User: The target is a bacterial methylated-DNA--[protein]-cysteine S-methyltransferase, possibly just one domain: MQKPYSERPITSFQKRVAEAVKKIPRGETRTYQDVAEMIGQPFACRAVGNALNKNRNPNVPCHRVIRSDGSLGGYGMGGAEQKRRRLKEEGVDI

The starting antibody Fv is: VH: QVQLQETGGGLVQPGGSMKISCVTSGFTFSGQRMSWVRQSPGKGLEWVAEIFGFLSFGTTYYAPSVKGRFTVSRDDSQNMVYLQMNNLRAEDTGIYYCAQINRGHPGMEYWGQGTTVTVSS VL: DIVLTQTPLTLPVSPGQRATISCRASQSVYYDDLELLNWYQQKPGQPPKLLVHAASNLDSGVPARFSGSGSGTDFTLTIHPVEPEDFATYYCQQQPSFPWTFGGGTKLEIK

Modelled complex:
């Protein structure tokens, strides 16, 4: 499939990302690379990040996905400060 | 001093089953993804299966040629990766390598010496 | 599936000369700011050895006479100058999507 243009099956890609992220337990985090591995595209970290930043479904715990260096990255539902709060409420030490 | 060693190969009849193993040492195995790659004179190098680490929930992927017949699994406590091969065909004949991909860059960084699987009547 | 076509199949060269090996992909291997094309060397009786990852990055310990280049669908491995220990078979491999595939190989032979 043509990549990495945003018109290719982003709905299918976004769905796979969302389903992978839903598996992350409360109180745990995963990196964008971990999620990319879950969906079979282990080098697609930026595409995973873009998909999560577009997410507006509150049942997808996008706040649990962080960068490999431990920094938060983006969060489409209130920015990094909201992401930090949600992680803190779950007991993640950030 | 990273070491990968495959075992369990041998001769098997078409339609038979075989399980091969890869023992690893010299690196932290848990969390690392592992591949099986096979090689034959007629088909060259062919990626067979991939298993990811526990942080990716041990997700597995298979080449179309083996999907439904082969199962890759791991035992992190023993530093082992396995490949269960069922309903074997002549085209499955080859040298089977386990290989490790460094999470820091693409490419299969470390390879074992291989174990030979021969599927013949 | 991304098909990788290597040319030439066999490349006779003399030590000291330049060897150029081509790999062409049926689809772009550019993904997420990386050219996900790797190169391996294999000598008889040995497993493949990683030389170049992500098109142009030499793996640790690989001599500087090896270089990789290219983008999208067209990639090149260059060896200059060729040394006696470089006579081997070279494979390209893609990693944007499963199944990960290899090229058919290029055998570098002494001329």
């Amino acid at each position: 499939m043509q990549k990495p243009y945003s018109e290719r099956p982003i709905t299918s890609f976004q769905k796979r990302v969302a389903e992978a992220v839903k598996k992350i337990p409360r109180g745990e985090t995963r990196t964008y690379q971990d999620v990319a591995e879950m969906i079979g595209q282990p080098f697609a970290c930026r595409a995973v990040g873009n998909a999560l930043n577009k997410n507006r479904n509150p049942n997808v715990p996008c706040h649990r996905v962080i960068r490999s260096d431990g920094s938060l990255g983006g969060y489409g539902m209130g920015g990094a400060e909201q992401k930090r709060r949600r992680l803190k409420e779950e007991g993640v030490d950030i | 001093q990273v070491q990968l060693q495959e075992t369990g190969g041998g001769l098997v009849q078409p339609g038979g089953s075989m399980k091969i193993s890869c023992v690893t040492s010299g690196f932290t195995f848990s969390g690392q993804r592992m591949s099986w790659v096979r090689q034959s004179p007629g088909k060259g190098l062919e990626w067979v299966a991939e298993i990811f680490g526990f942080l990716s929930f041990g997700t597995t992927y298979y080449a179309p040629s083996v999907k439904g017949r082969f199962t890759v699994s791991r035992d992190d406590s023993q530093n082992m990766v396995y490949l269960q091969m069922n309903n074997l065909r002549a085209e499955d004949t080859g040298i089977y390598y386990c290989a490790q991909i460094n999470r820091g860059h693409p490419g299969m960084e470390y390879w074992g010496q291989g174990t030979t699987v021969t599927v013949s009547s | 599936d991304i098909v990788l076509t290597q040319t030439p199949l066999t490349l006779p060269v003399s030590p000291g000369q330049r060897a150029t090996i081509s790999c062409r992909a049926s689809q772009s291997v550019y993904y997420d700011d990386l050219e996900l094309l790797n190169w391996y060397q294999q000598k008889p009786g040995q497993p493949p050895k990683l030389l170049v990852h992500a098109a142009s990055n030499l793996d640790s310990g690989v001599p500087a006479r090896f270089s990789g280049s290219g983008s999208g669908t067209d990639f090149t491995l260059t060896i200059h100058p060729v040394e006696p220990e470089d006579f081997a078979t070279y494979y390209c491999q893609q990693q944007p999507s499963f199944p990960w595939t290899f090229g058919g190989g290029t055998k570098l032979e002494i001329k």

Where is the site?

Model: It spans the target's helical K23, Q33, D34, E37, M38, I39, R46 and A47, and loop residues I24, P25, R30, G40, P42, F43 and A44. Antibody residues are marked VH or VL, the rest are the target's, and numbering is sequential along each chain. All structures and binding effects here are computed, not measured.

User: Can the VL P96->N variant out-bind the parent sequence, the best so far?

Model: No, it is predicted to tie, so the parent stays. This CDR-L3 proline only grazes Q41, and asparagine finds no steady partner.

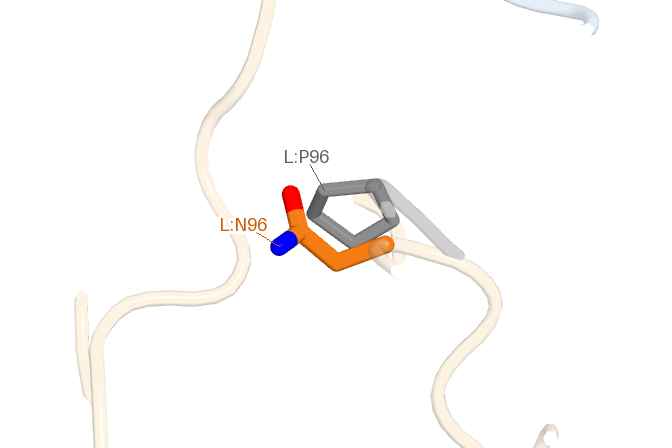
VL P96->N, with no target residue near enough to draw; close-ups show old side chains gray, new ones orange and target residues blue. These views use one predicted model apiece and draw its polar contacts as dashes; the description keeps to bonds found in a majority of the models.

User: What is the net effect of VH R103->I, VL D32->V and VL F98->L?

Model: A predicted loss, so they are dropped. The parent's arginine forms salt bridges with D34 and E37, its aspartate hydrogen-bonds to the C45–A47 backbone, and its phenylalanine covers G40. Greasy side chains cannot make those polar bonds, but the variant has no reliable placement, and no single edit can be blamed.

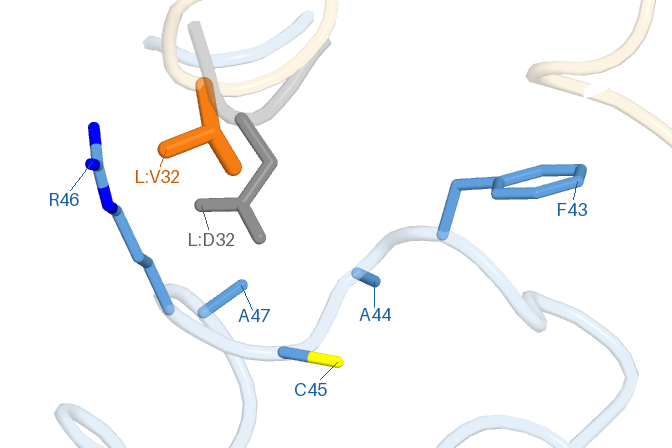
VL D32->V, laid onto the earlier pose, beside target F43, A44, C45, R46 and A47.

User: Does VH L55->S make the antibody bind better?

Model: Yes, predicted binding goes up, and this becomes the parent. Serine in CDR-H2 gives up leucine's contact against R30 but keeps the backbone hydrogen bond to it, while VH R103 gains a bond to Q33. A small polar residue may suit these charged surroundings better.

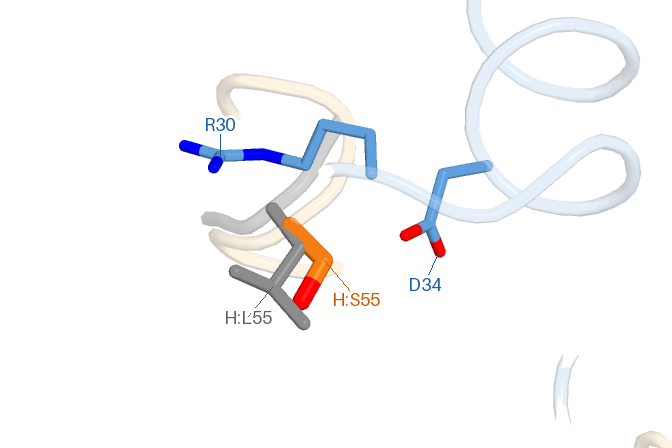
VH L55->S beside target R30 and D34.

User: Comment on whether VL F98->Y favours binding.

Model: It is predicted to disfavour binding and is discarded. Either CDR-L3 ring lies against G40, but VH R33 loses its salt bridge to E37. The added hydroxyl may disturb the neighbouring fit.

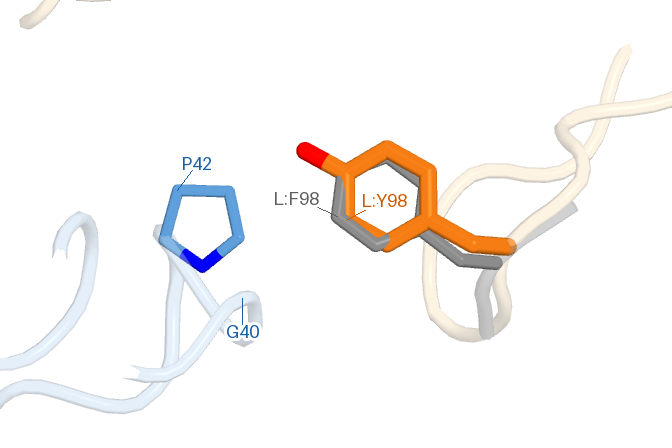
VL F98->Y beside target G40 and P42.

User: Can VH F57->A beat the parent?

Model: No, it falls far short in the prediction and is dropped. The CDR-H2 ring rests against K23, R30 and M38. A methyl group probably cannot fill that space, and the variant cannot be placed with confidence.

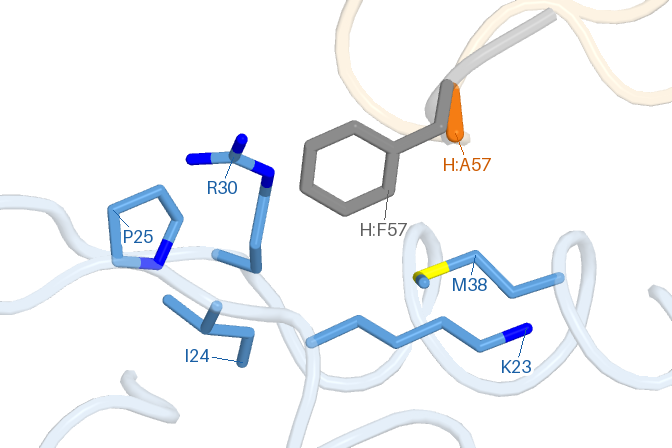
VH F57->A beside target K23, I24, P25, R30 and M38.

User: What is the net effect of VH F54->Y, VL L36->F and VL F98->W?

Model: A net loss in modelled binding, so the parent stays. VH 54 still has no steady partner, VL 36 still meets F43, and tryptophan adds a hydrogen bond to the G40 backbone. However, the VH R33–E37 salt bridge disappears, perhaps because the larger side chains shift the fit.

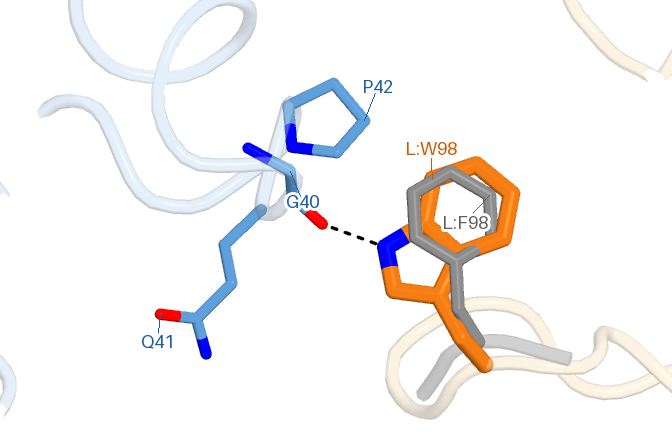
VL F98->W beside target G40, Q41 and P42.

User: Does VH F52->Y improve binding?

Model: Yes, predicted binding rises, and the edit is kept. Both CDR-H2 rings lie against E37 and P42, while framework VH Y61 gains a hydrogen bond to the E37 backbone and VH R103 loses one to Q33. The hydroxyl has no evident partner, so the benefit may be indirect.

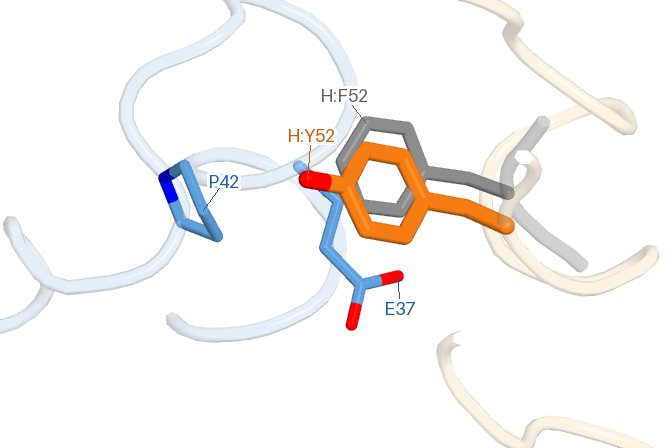
VH F52->Y beside target E37 and P42.

User: Does VL Q95->P favour or disfavour binding?

Model: It strongly disfavours predicted binding and is discarded. Proline touches F43 as glutamine does, but VH R33 loses its hold on E37 and P42. Proline's constrained backbone may reshape CDR-L3 and displace its neighbours.

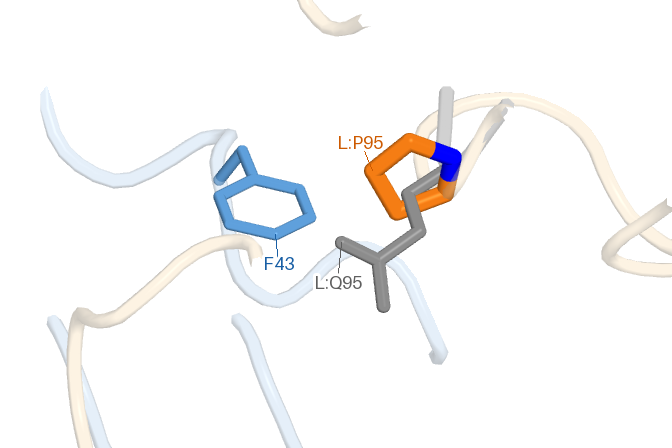
VL Q95->P beside target F43, with the old binder laid onto the new pose.

User: Can VL F98->Q out-bind the parent?

Model: No, it is predicted to fall short and is dropped. Glutamine only brushes G40, and VH Y61 loses its bond to E37. Glycine leaves the backbone exposed, which a flat, nonpolar ring probably covers better.

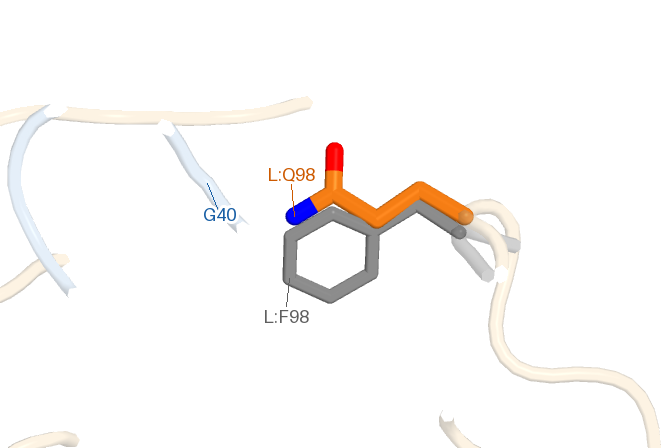
VL F98->Q beside target G40.

User: What is the net effect of VH F54->E with VL P96->N?

Model: A predicted gain, and both are carried forward. Neither new residue steadily touches the target, so contacts do not explain it. The VL edit tied in an earlier parent, but the glutamate is never tested alone.

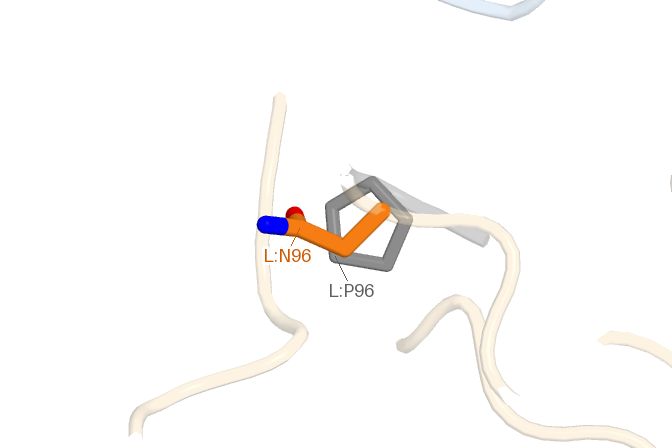
VL P96->N, with no target residue close enough to show.

User: Do VH F57->Y, VH R103->H and VL D33->Y improve binding?

Model: No, modelled binding is worse, and the parent stays. VH Y57 adds hydrogen bonds to K23 and R30, but the histidine lacks arginine's salt bridges to D34 and E37, and VL Y33 merely leans on R46 where aspartate pairs with its charge. Losing those charge pairs plausibly outweighs the new bonds.

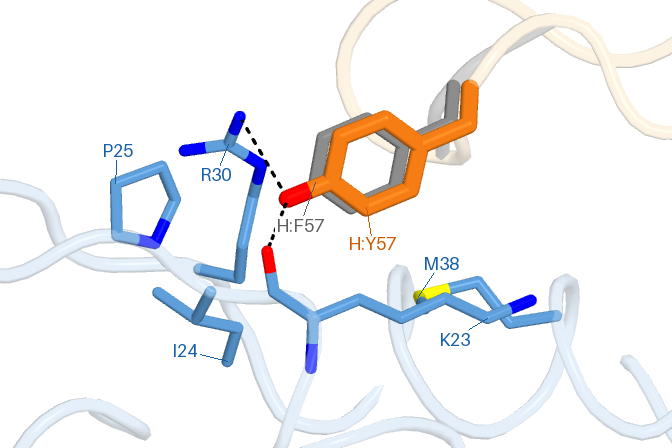
VH F57->Y beside target K23, I24, P25, R30 and M38.

User: Comment on VH P106->Y.

Model: It heavily disfavours predicted binding and is dropped. The CDR-H3 proline sits against F43, whereas tyrosine makes no steady contact and VH R33 loses E37. The ring seems not to fit among this parent's side chains.

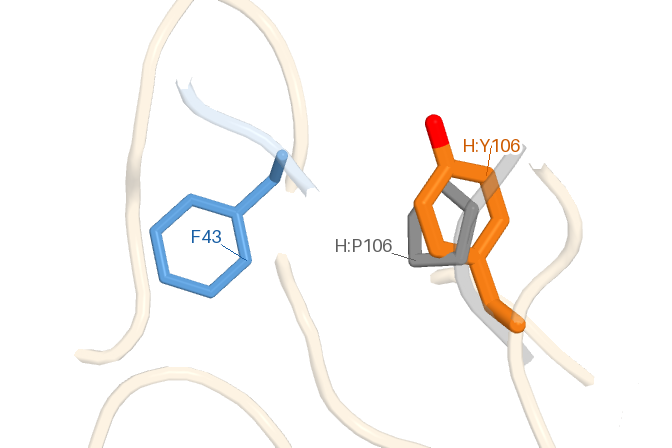
VH P106->Y beside target F43.

User: Can VH P106->L, VL Y31->Q and VL F98->V together beat the parent?

Model: No, they are predicted to fall far short and are discarded. Leucine reaches P42 as well as F43, and glutamine trades tyrosine's A44 contact for F43 and a hydrogen bond to Q41. But valine scarcely reaches G40, and VH R33 again loses E37. The edits' shares cannot be separated.

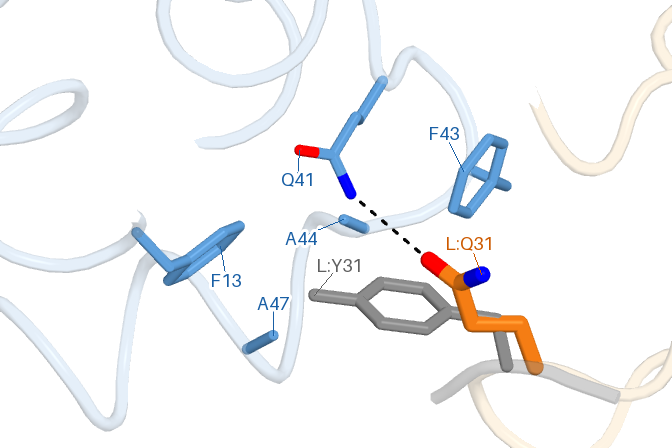
VL Y31->Q beside target F13, Q41, F43, A44 and A47.

User: What is the net effect of VH Y52->S, VH R103->K and VL Y31->F?

Model: A large predicted loss, so the parent stays. Serine loses P42 and hardly meets E37, lysine pairs with E37 but gives up Q33 and D34, and phenylalanine shifts from Q41 toward F13 and A47. Thinner coverage of the Q33–E37 helix is a possible cause.

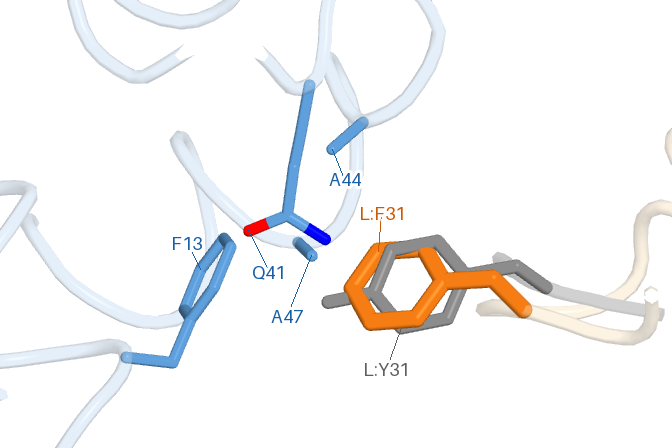
VL Y31->F beside target F13, Q41, A44 and A47.

User: Do VH G53->S and VH E109->A improve binding?

Model: No, predicted binding stays about the same, and neither is kept. These CDR-H2 and CDR-H3 positions have no steady partner before or after. Elsewhere, VL W100 gains contact with F43 while VH R103 loses its E37 salt bridge.

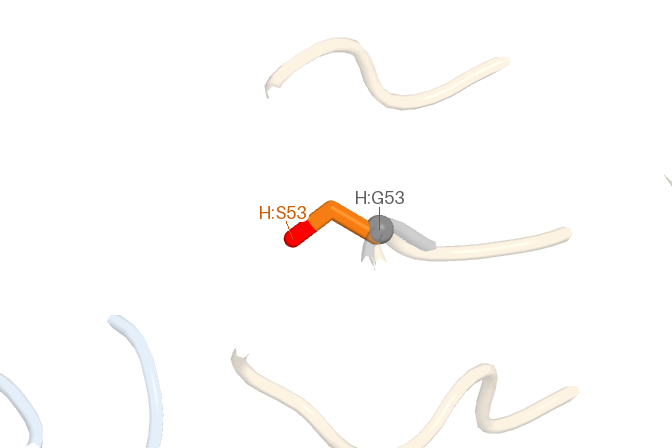
VH G53->S, with no target residue within drawing range.

User: Comment on VH R33->P, VH S56->A and VH P106->Y together.

Model: They favour predicted binding and give the new parent. Proline in CDR-H1 gives up the E37 salt bridge, and alanine gives up hydrogen bonds to D34 and E37. Tyrosine now hydrogen-bonds to Q33 and E37 and lies against E37, P42 and F43. Since it does so poorly alone, removing the arginine may make room for it, though alanine's part is not isolated.

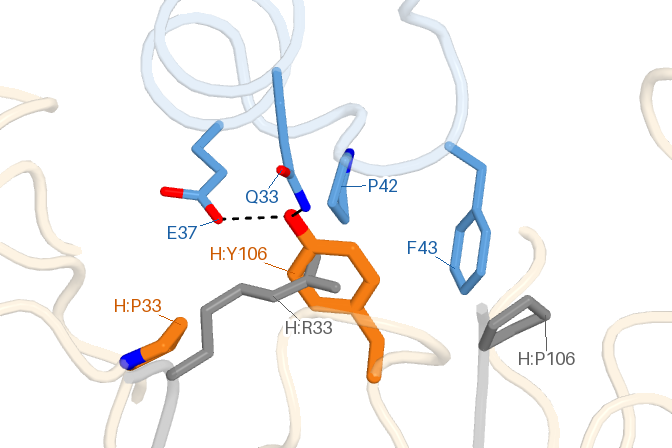
VH P106->Y and VH R33->P beside target Q33, E37, P42 and F43.

User: Can VH T59->L out-bind the parent?

Model: No, it falls short in the prediction and is dropped. Both residues touch M38 from CDR-H2, but VH F57 loses I24 and VL L34 loses F43. The bulkier leucine may nudge the interface out of position.

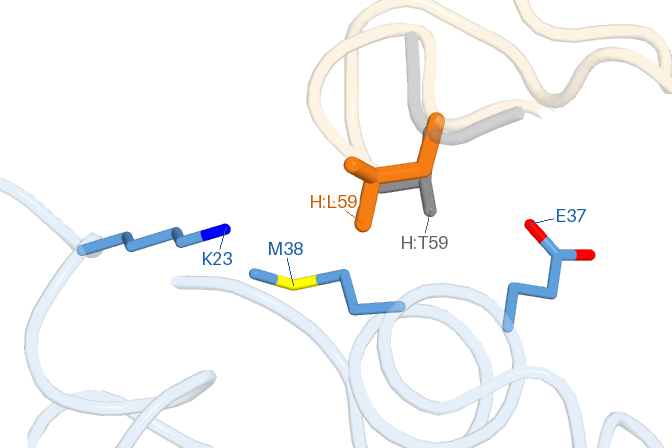
VH T59->L beside target K23, E37 and M38.

User: What is the net effect of VH F57->D?

Model: A predicted loss, so the parent stays. Aspartate forms a salt bridge with K23 and still touches M38, but abandons I24, P25 and R30. Broad coverage seems to matter more here than charge pairing.

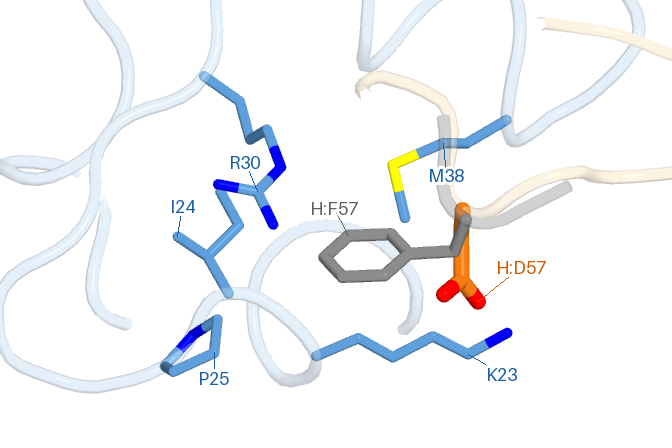
VH F57->D beside target K23, I24, P25, R30 and M38.

User: Which design is best overall?

Model: The one carrying VH R33->P, F52->Y, F54->E, L55->S, S56->A and P106->Y, plus VL P96->N. It is predicted to bind far better than the start, with a confidently modelled interface: VH: QVQLQETGGGLVQPGGSMKISCVTSGFTFSGQPMSWVRQSPGKGLEWVAEIYGESAFGTTYYAPSVKGRFTVSRDDSQNMVYLQMNNLRAEDTGIYYCAQINRGHYGMEYWGQGTTVTVSS VL: DIVLTQTPLTLPVSPGQRATISCRASQSVYYDDLELLNWYQQKPGQPPKLLVHAASNLDSGVPARFSGSGSGTDFTLTIHPVEPEDFATYYCQQQNSFPWTFGGGTKLEIK

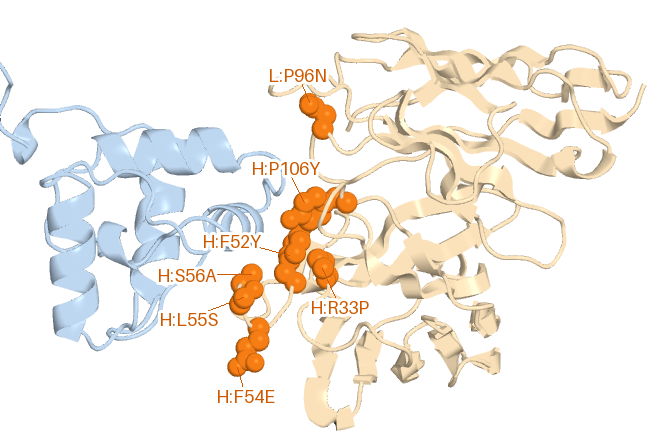
The final complex, with the target pale blue, the binder pale orange and side chains that differ from the start as orange spheres.

User: What does this target want from a binder?

Model: The predictions favour aromatic rings flanked by complementary charges. VH F57 covers K23, I24, P25, R30 and M38, VL F98 covers G40, and VH Y52 rests on E37. VH Y106 links Q33 and E37 to P42 and F43, but helps only alongside VH P33 and A56. VL Y31, L34, L36, Q95 and W100 surround the P42–A44 loop.

VH R103 pairs with D34 and E37, and VL D32 and D33 with R46. Designs replacing them fare worse, though always with other edits present. Small polar residues suit VH 55 and 59.

The predictions argue against shrinking VH F57, replacing VL F98, enlarging VH T59 to leucine or putting proline at VL 95. A new hydrogen bond or salt bridge is no guarantee of a gain when it costs existing contacts.